Notebook: a nanobody against the DUF4325 domain-containing protein of Alphaproteobacteria

Target, DUF4325 domain-containing protein (possibly one domain of it): MMMQTIDLDRLTGNGKVHNLSGHVRGLAARTEFGLDDLDTASAQVRVIVPDHVYSLSPSFVQGLFSASVKALGNNPATFFSHYEIVASELVRRQIDRAMLNITLDRDFTAN
Binder, starting nanobody (VHH), 121 residues: DVQLQESGGGSVQAGGSLTLSCTASGLDLSKYIVGWYRQAPGKERELIATIFEDGETLYKDSVQGRFIITRDNTGDNTKSTVTLQMNRLKPEDTAVYYCNTLDLRRATETWGQGTRVTVSS

In silico complex, binder last:
């Protein structure tokens, strides 16, 4: 199966932004990358977080991935079988924590 | 072989409290993320609370502020315990409660027998 790649560097102004935050910004990124369609496709999705991004906030990750987690059975293992995250260890831990928040149905939609 | 053992369940009236305990044989719980799950009749098992190796905790909103997950890594490192203190219990908390280690990249396939909690109004 084909691997589709999305590169979050598109959100950093070519390296000017080091922290991705905000639920609305996460939703906008989801729309820009077409994740609704990718969630139903058989191809895996590789997400690249560039090394100059030091953090993704819980609200940003929720905006970006909450609908994907729900579409994939509200199960982190199923999510990570479909999504390959290429990121620093620190950012990967932030994403893991956000995935648990989503699975636990924590609400971060308020800005 | 890894075996999870849950205890501390019982019947209480709404507003009451119970303390659940989780032990494991065949592994050191202190080295893992541990989660508490519950399964109400006719529903799927759901994760409700987690505790990370460093003690940080996350809770489902419906139990936040009422349930407290803790771990005891003091003393004998070969016998770690994870505890779920449940306060201000409601009838909707009625379920069989399970603990397990949590791996975000692998589905959990081995479960203990669980401990039953019944909350009457």
């Amino acid at each position: 199966m084909m691997m589709q790649t999305i590169d979050l560097d598109r959100l950093t102004g070519n390296g000017k932004v080091h922290n991705l935050s905000g639920h609305v910004r996460g939703l906008a990124a989801r729309t820009e990358f077409g994740l609704d369609d990718l969630d139903t496709a058989s191809a895996q999705v590789r997400v690249i977080v560039p090394d100059h991004v030091y953090s993704l906030s819980p609200s940003f990750v929720q905006g970006l991935f909450s609908a994907s987690v729900k579409a994939l059975g509200n199960n982190p293992a199923t999510f990570f079988s479909h999504y390959e995250i290429v990121a620093s260890e620190l950012v990967r831990r932030q994403i893991d924590r956000a995935m648990l928040n989503i699975t636990l149905d924590r609400d971060f939609t308020a800005n | 072989d890894v075996q999870l053992q849950e205890s501390g369940g019982g019947s209480v009236q709404a507003g009451g409290s119970l303390t659940l305990s989780c032990t494991a044989s065949g592994l050191d719980l202190s080295k893992y993320i541990v989660g508490w799950y519950r399964q109400a009749p006719g529903k799927e098992r759901e994760l409700i609370a987690t505790i990370f190796e460093d003690g940080e905790t996350l809770y489902k909103d419906s139990v936040q502020g009422r349930f407290i997950i803790t771990r005891d890594n003091t003393g004998d490192n070969t016998k770690s315990t994870v505890t779920l203190q449940m306060n201000r219990l409601k009838p909707e908390d009625t379920a069989v409660y399970y603990c397990n280690t949590l791996d975000l990249r692998r589905a959990t396939e081995t479960w203990g027998q669980g401990t039953r909690v019944t909350v009457s109004s």

Residues were numbered sequentially along each chain as shown, not by an antibody scheme. A structure prediction model produced every structure and binding outcome described here; nothing was measured, and whether any of these designs really binds is unknown.

The target site was mostly helical, running from P76 to S81, from E89 to N101 and from T103 to D107, with loop residues N74 and N75 at its edge. It mixed greasy residues (P76, A77, F80, L100, L104) with basic ones (R92, R93, R97, R106) and acidic ones (E89, D96, D105, D107). In the starting model, the binder's CDR2 met this surface through F52 and L58, both against target L100, and through E56, which formed a salt bridge with target R97. In CDR3, L102 lay on target L100, L104 filled a pocket-like cluster of P76, F80, D96 and L100, and R105 paired with target D96. Framework residues L47 and K60 rested on target L104, and D61 formed a salt bridge with target R106. This design was the first template.

Step 1. When F52→W in CDR2 and D103→N in CDR3 were modeled together, the predicted complex with the target was plainly stabilized, and the pair entered the template. F52 had touched only target L100. W52 kept that contact and added R93, D96 and R97. Residue 103 had no lasting contact before or after. The larger aromatic surface of W probably helped, though N103 was never separated from it.

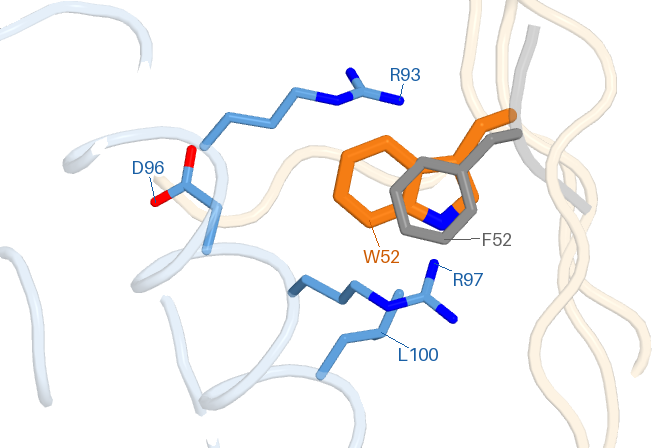
Close-up of F52→W, with the old side chain in gray, the new one in orange and target residues R93, D96, R97 and L100 in blue. Only one of the repeated predictions is pictured each time, with dashes for its possible hydrogen bonds; the description keeps to bonds found in a majority of the models.

Step 2. Binding-wise, the variant with L58→K in CDR2 and R106→N in CDR3 was predicted to be badly impaired, so the template stayed. L58 had lain against target L100 and N101, while R106 only grazed target A77. The model settled on no reliable placement for the variant, so its new contacts could not be read. A likely factor was the charge K brought to a spot where L had made a greasy contact with L100.

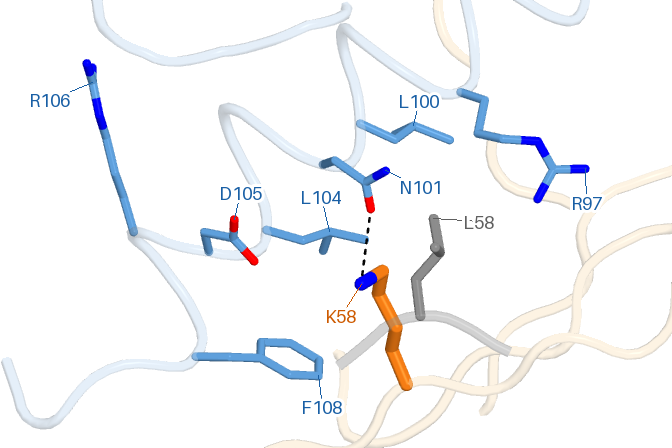
Close-up of L58→K, with target residues R97, L100, N101, L104, D105, R106 and F108.

Step 3. Here T50→F in CDR2 and R106→V in CDR3 were examined. Predicted binding was plainly diminished by the pair, and the template stayed. The small T50 had rested on target L100, and R106 had only a glancing contact with target A77. Again the model gave no trustworthy placement. F is much bulkier than T, so crowding was possible, but the contacts could not confirm it or clear V106.

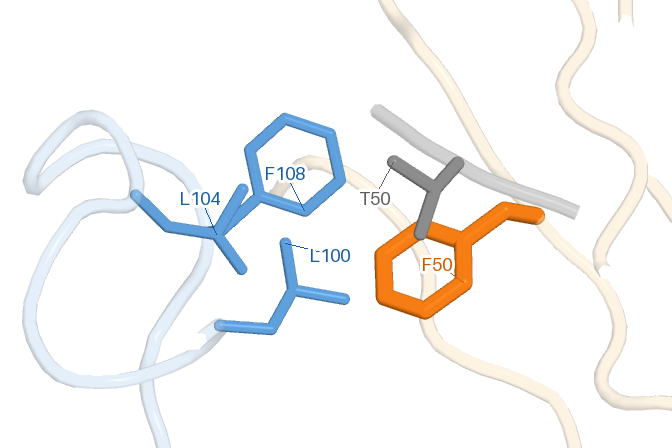
Close-up of T50→F, with target residues L100, L104 and F108.

Step 4. Under W52→L and E56→D, both in CDR2, predicted binding was plainly better, and both replacements were carried forward. W52 had covered target R93, D96, R97 and L100; L52 kept only L100. D56, one carbon shorter than E, still held the salt bridge with target R97. The contact list had shrunk while the prediction improved, and the contacts did not explain why.

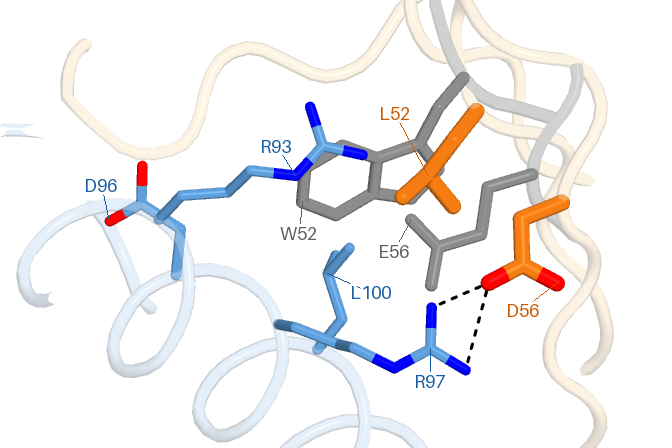
Close-up of W52→L and E56→D, with target residues R93, D96, R97 and L100.

Step 5. There was reason to expect that I33→V in CDR1 with R105→V in CDR3 made binding neither stronger nor weaker; the prediction was about level, and the template stayed. V33 rested on target L100, which I33 had only brushed. V105 gave up the salt bridge with target D96 and the contact with F80, keeping a faint touch on R92. The binder moved somewhat: L102 left target L100 for P76 and A77, and L104 exchanged its backbone pairing with A77 for a backbone hydrogen bond to R92. These gains may have offset the lost charge pair.

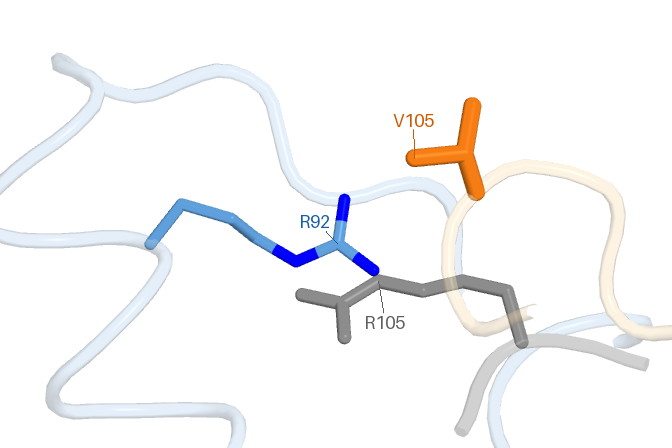
Close-up of R105→V, with the old binder laid onto the new pose and target residue R92.

Step 6. When T50→I in CDR2 and L104→T and A107→P in CDR3 were modeled, the predicted complex was strongly destabilized, and the template stayed. L104 had been the best-buried contact of the loop, against target P76, F80, D96 and L100, with a backbone pairing to A77. T50 and A107 had only light contact, with target L104 and A77 respectively. No dependable placement emerged. T is smaller and more polar than L, which probably suited the greasy part of this site less well, but three changes were mixed here.

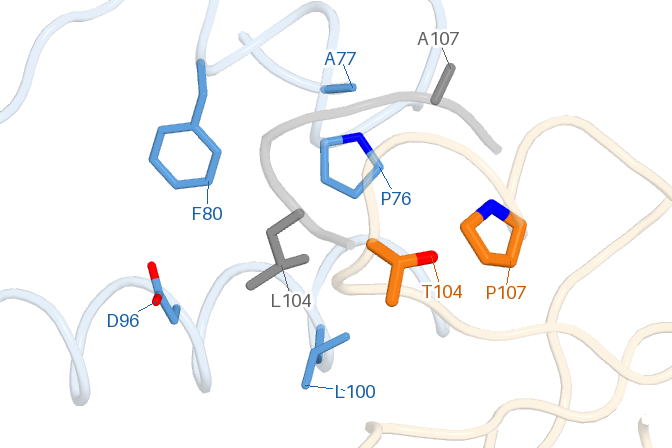
Close-up of L104→T and A107→P, with the variant laid onto the earlier design's pose and target residues P76, A77, F80, D96 and L100.

Step 7. Binding-wise, the variant with D54→S in CDR2 and R105→Y and R106→N in CDR3 was predicted to be much impaired; the template stayed. D54 had no lasting contact, R105 paired with target D96 and covered F80, and R106 skimmed A77. The variant's placement was too uncertain to read. Loss of the charge at 105 was not a sufficient explanation, since V105 had shed it in step 5 at no predicted cost.

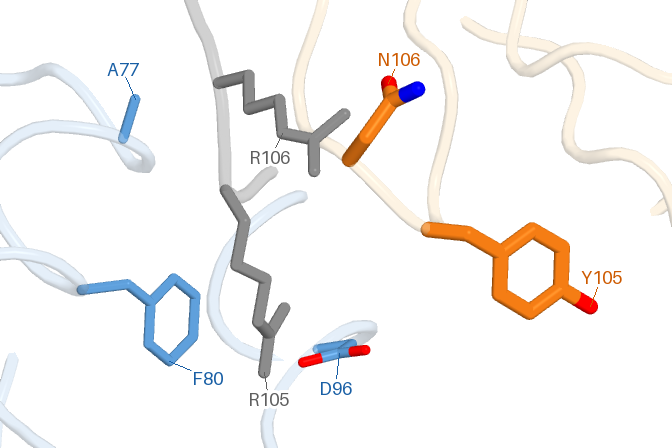
Close-up of R105→Y and R106→N, with the variant laid onto the earlier design's pose and target residues A77, F80 and D96.

Step 8. Here L58→T and Y59→M in CDR2 and R105→K in CDR3 were examined. Predicted binding was plainly diminished by them, and the template stayed. L58 had sat firmly on target L100 and L104; T58 made only loose contacts there. The backbone hydrogen bond from residue 59 to target R106 disappeared. K105 kept its positive charge but lost the salt bridge with target D96. As the binder moved, K60 gained a hydrogen bond to the backbone of target L104 and A107 reached F80 and S81. The smaller, more polar T probably held the two leucines less well.

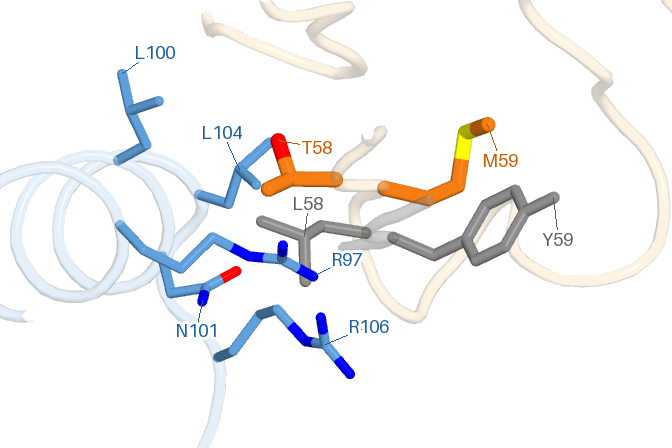
Close-up of L58→T and Y59→M, with target residues R97, L100, N101, L104 and R106.

Step 9. Under I33→W in CDR1, L58→N in CDR2 and L104→F in CDR3, predicted binding was plainly worse, and the template stayed. W33 gained target D96, R97 and L100, and F104 kept its old side-chain neighbors while adding M99. Against that, N58 lost target L104, L52 and L102 both came away from L100, and the backbone pairing between residue 104 and A77 was gone. Polar N probably suited the leucines less than L58 had, but the three changes could not be told apart.

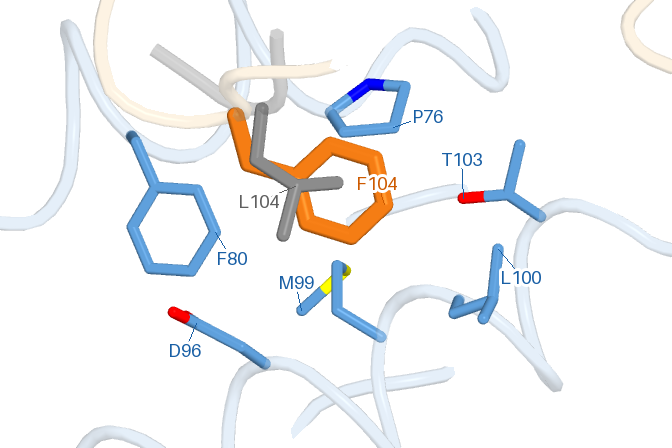
Close-up of L104→F, with target residues P76, F80, D96, M99, L100 and T103.

Step 10. There was reason to expect that L52→F in CDR2 with T108→R in CDR3 made binding much weaker, and the template stayed. F52 kept target L100 and added R97, while residue 108 had no lasting contact with either side chain. On contacts alone the variant looked no poorer, so the size of the predicted loss went unexplained.

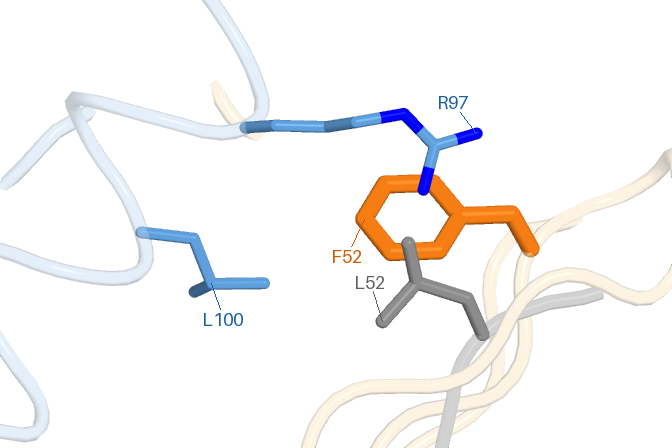
Close-up of L52→F, with target residues R97 and L100.

Step 11. When L58→W in CDR2 and L102→I and R105→I in CDR3 were modeled, the predicted complex was strongly destabilized; the template stayed. L58 had held target L100 and L104, L102 had held L100, and R105 had held F80 and D96. All three contacts were put at risk together, and the variant had no reliable placement. W is far larger than L and may have been too big for position 58, though nothing isolated it.

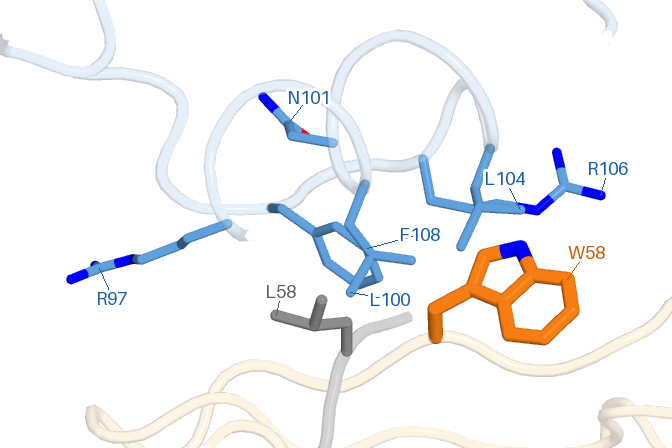
Close-up of L58→W, with target residues R97, L100, N101, L104, R106 and F108.

Step 12. Binding-wise, the variant with D56→E in CDR2 and L104→F in CDR3 was predicted to be much impaired, and the template stayed. E56 still formed the salt bridge with target R97. F104 kept target F80 and D96 but lost P76, L100 and the backbone pairing with A77. Nearby, R105 lost both F80 and its salt bridge with D96, while L102 picked up P76. The bulkier ring at 104 probably fitted less well than L.

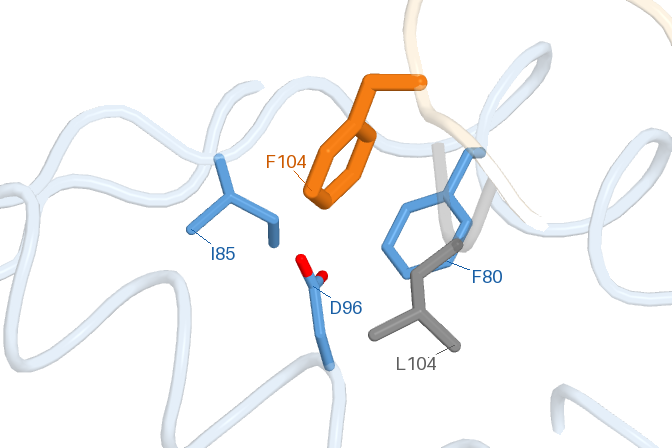
Close-up of L104→F, with the old binder laid onto the new pose and target residues F80, I85 and D96.

Step 13. Here Y59→N in CDR2 and L104→G in CDR3 were examined. Predicted binding was plainly diminished by the pair, and the template stayed. N59 kept the backbone hydrogen bond to target R106, but G104 had no lasting contact. L102 left target L100, and R105 lost F80 and D96. The binder moved, bringing I33 to D96 and L47 to P76, and leaving acidic E53 near acidic D96. G has no side chain to replace the greasy contact of L, a probable part of the loss.

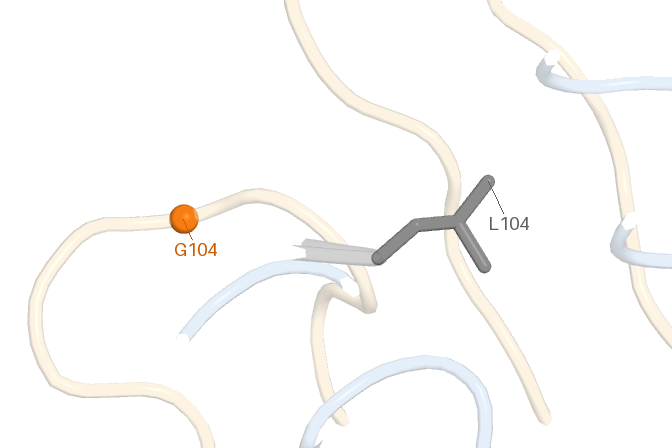
Close-up of L104→G, with the old binder laid onto the new pose and no target residue near enough to be drawn.

Step 14. Under Y59→N in CDR2 and R105→F in CDR3, predicted binding was much worse, and the template stayed. The binder was placed quite differently: F105, in place of an arginine paired with target D96, lay among M3, Q44, S81, Y83 and E84, and N59 formed a backbone pairing with target T109. Exchanging a charged side chain for a greasy aromatic one may have favored the move, but Y59→N came with it.

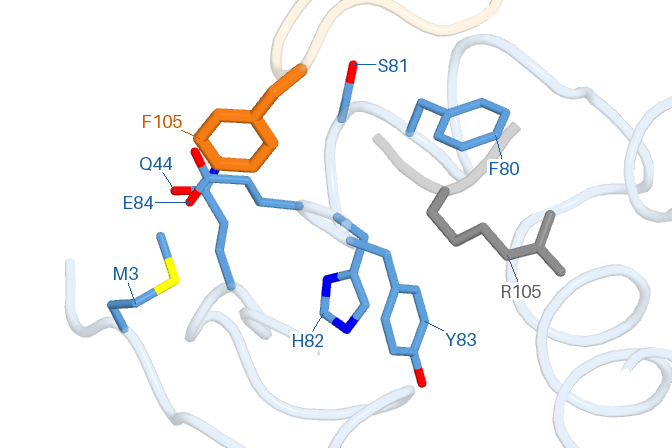
Close-up of R105→F, with the old binder laid onto the new pose and target residues M3, Q44, F80, S81, H82, Y83 and E84.

Step 15. There was reason to expect that D56→E in CDR2 with L102→A and E109→Q in CDR3 made binding much stronger, and all three entered the template. E56 kept the salt bridge with target R97. A102 gave up L100 for a slight touch on A77. Q109, where E had made no lasting contact, formed hydrogen bonds to target N75 and T78 and rested on A77. The binder resettled: I33 covered L100, Y37 bonded to N75, and K60 bonded to the backbone of L104, while L104 of the binder lost L100 and its pairing with A77. Uncharged, polar Q probably suited its polar neighbors, but the gain belonged to the set.

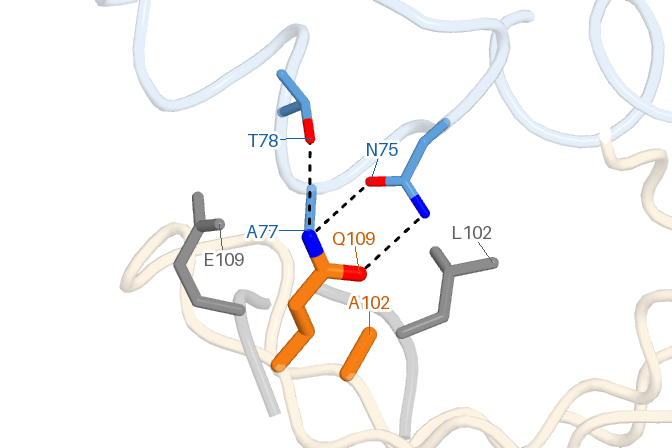
Close-up of E109→Q and L102→A, with the old binder laid onto the new pose and target residues N75, A77 and T78.

Step 16. When A102→Q and T108→N, both in CDR3, were modeled, the predicted complex was strongly destabilized, and the template stayed. A102 and T108 had each touched target A77 only lightly; Q102 just reached L100, and N108 held nothing. With the binder displaced, I33 lost L100, Y37 lost N75, and K60 lost its bond to the backbone of L104. T50 gained L100, and residue 59 regained its backbone bond to R106. The longer Q may have disturbed a place where small A fitted, though N108 was present too.

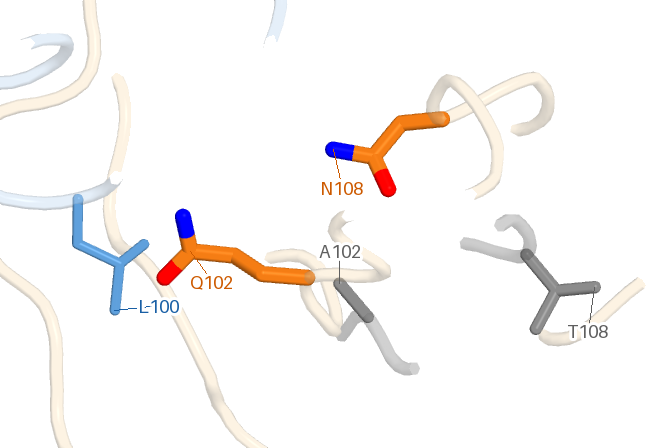
Close-up of A102→Q, with T108→N in the same variant, the old binder laid onto the new pose, and target residue L100.

Step 17. Binding-wise, the variant with L58→F in CDR2 and L104→T in CDR3 was predicted to be much impaired; the template stayed. L58 had held target L100 and L104. L104 had held P76, A77, F80 and D96, with a backbone hydrogen bond to R92. No dependable placement was found for the variant. Smaller, more polar T probably served the greasy neighbors of 104 poorly, but F58 could have contributed.

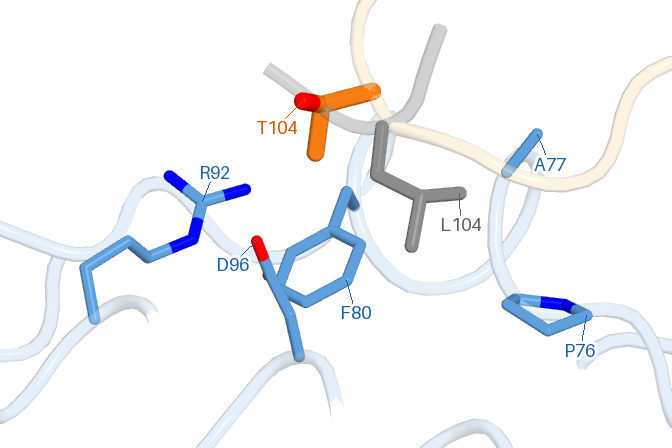
Close-up of L104→T, with the variant laid onto the earlier design's pose and target residues P76, A77, F80, R92 and D96.

Step 18. Here L58→M in CDR2 and L104→I in CDR3 were examined. Predicted binding was greatly diminished by them, and the template stayed. M58 kept target L100 but lost L104, and I104 had no lasting contact at all. K60 lost its hold on target L104, while Y37 and L47 moved to P76 and I33 to D96. M and I are about as greasy as L, so polarity could not account for the loss; side-chain shape may have mattered.

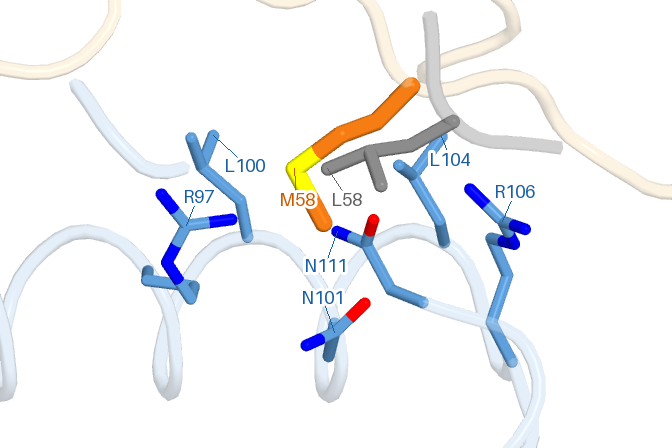
Close-up of L58→M, with target residues R97, L100, N101, L104, R106 and N111.

The template from step 15 was therefore the best design overall, and its predicted binding was far better than that of the starting nanobody. It differed from the start by F52→L, D103→N, L102→A and E109→Q; position 56 had gone from E to D and back to E.

Final design: DVQLQESGGGSVQAGGSLTLSCTASGLDLSKYIVGWYRQAPGKERELIATILEDGETLYKDSVQGRFIITRDNTGDNTKSTVTLQMNRLKPEDTAVYYCNTANLRRATQTWGQGTRVTVSS

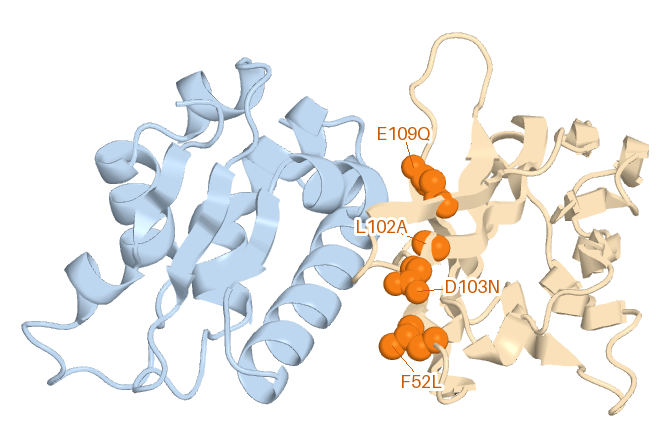
The whole final complex, with the target in pale blue, the binder in pale orange and the side chains that differ from the start as orange spheres.

No replacement was ever tested alone, so what follows is what the predictions favor, not proof for single residues. They favor L at binder position 104, set among target P76, A77, F80 and D96; every variant with T, F, G or I there was predicted to be weaker. They favor L at 58, against target L100 and L104, where K, T, N, W, F and M all appeared in weaker variants. At 52, the best design carried L on target L100; W had improved on the original F, but a return to F came with a large predicted loss. Position 56 wants an acid to pair with target R97, and either D or E kept that salt bridge.

At the edge of the site, Q109 offers polar contact to target N75 and T78, and small A102 beside it was favored over Q. R105 pairs with target E89 and D96 in the final model, yet V was tolerated there once, so a positive charge looks useful rather than essential; K, Y, I and F appeared only in weaker variants. I33 adds greasy cover on L100, and K60 bonds to the backbone of target L104.

The predictions advise against polar, charged or poorly shaped side chains at 58 and 104, and against judging a variant by its number of contacts, since steps 4 and 10 both ran contrary to that count. Two acids in the final binder, E46 and D61, lie near target acids D107 and D105, and remain possible weak points that no step tested.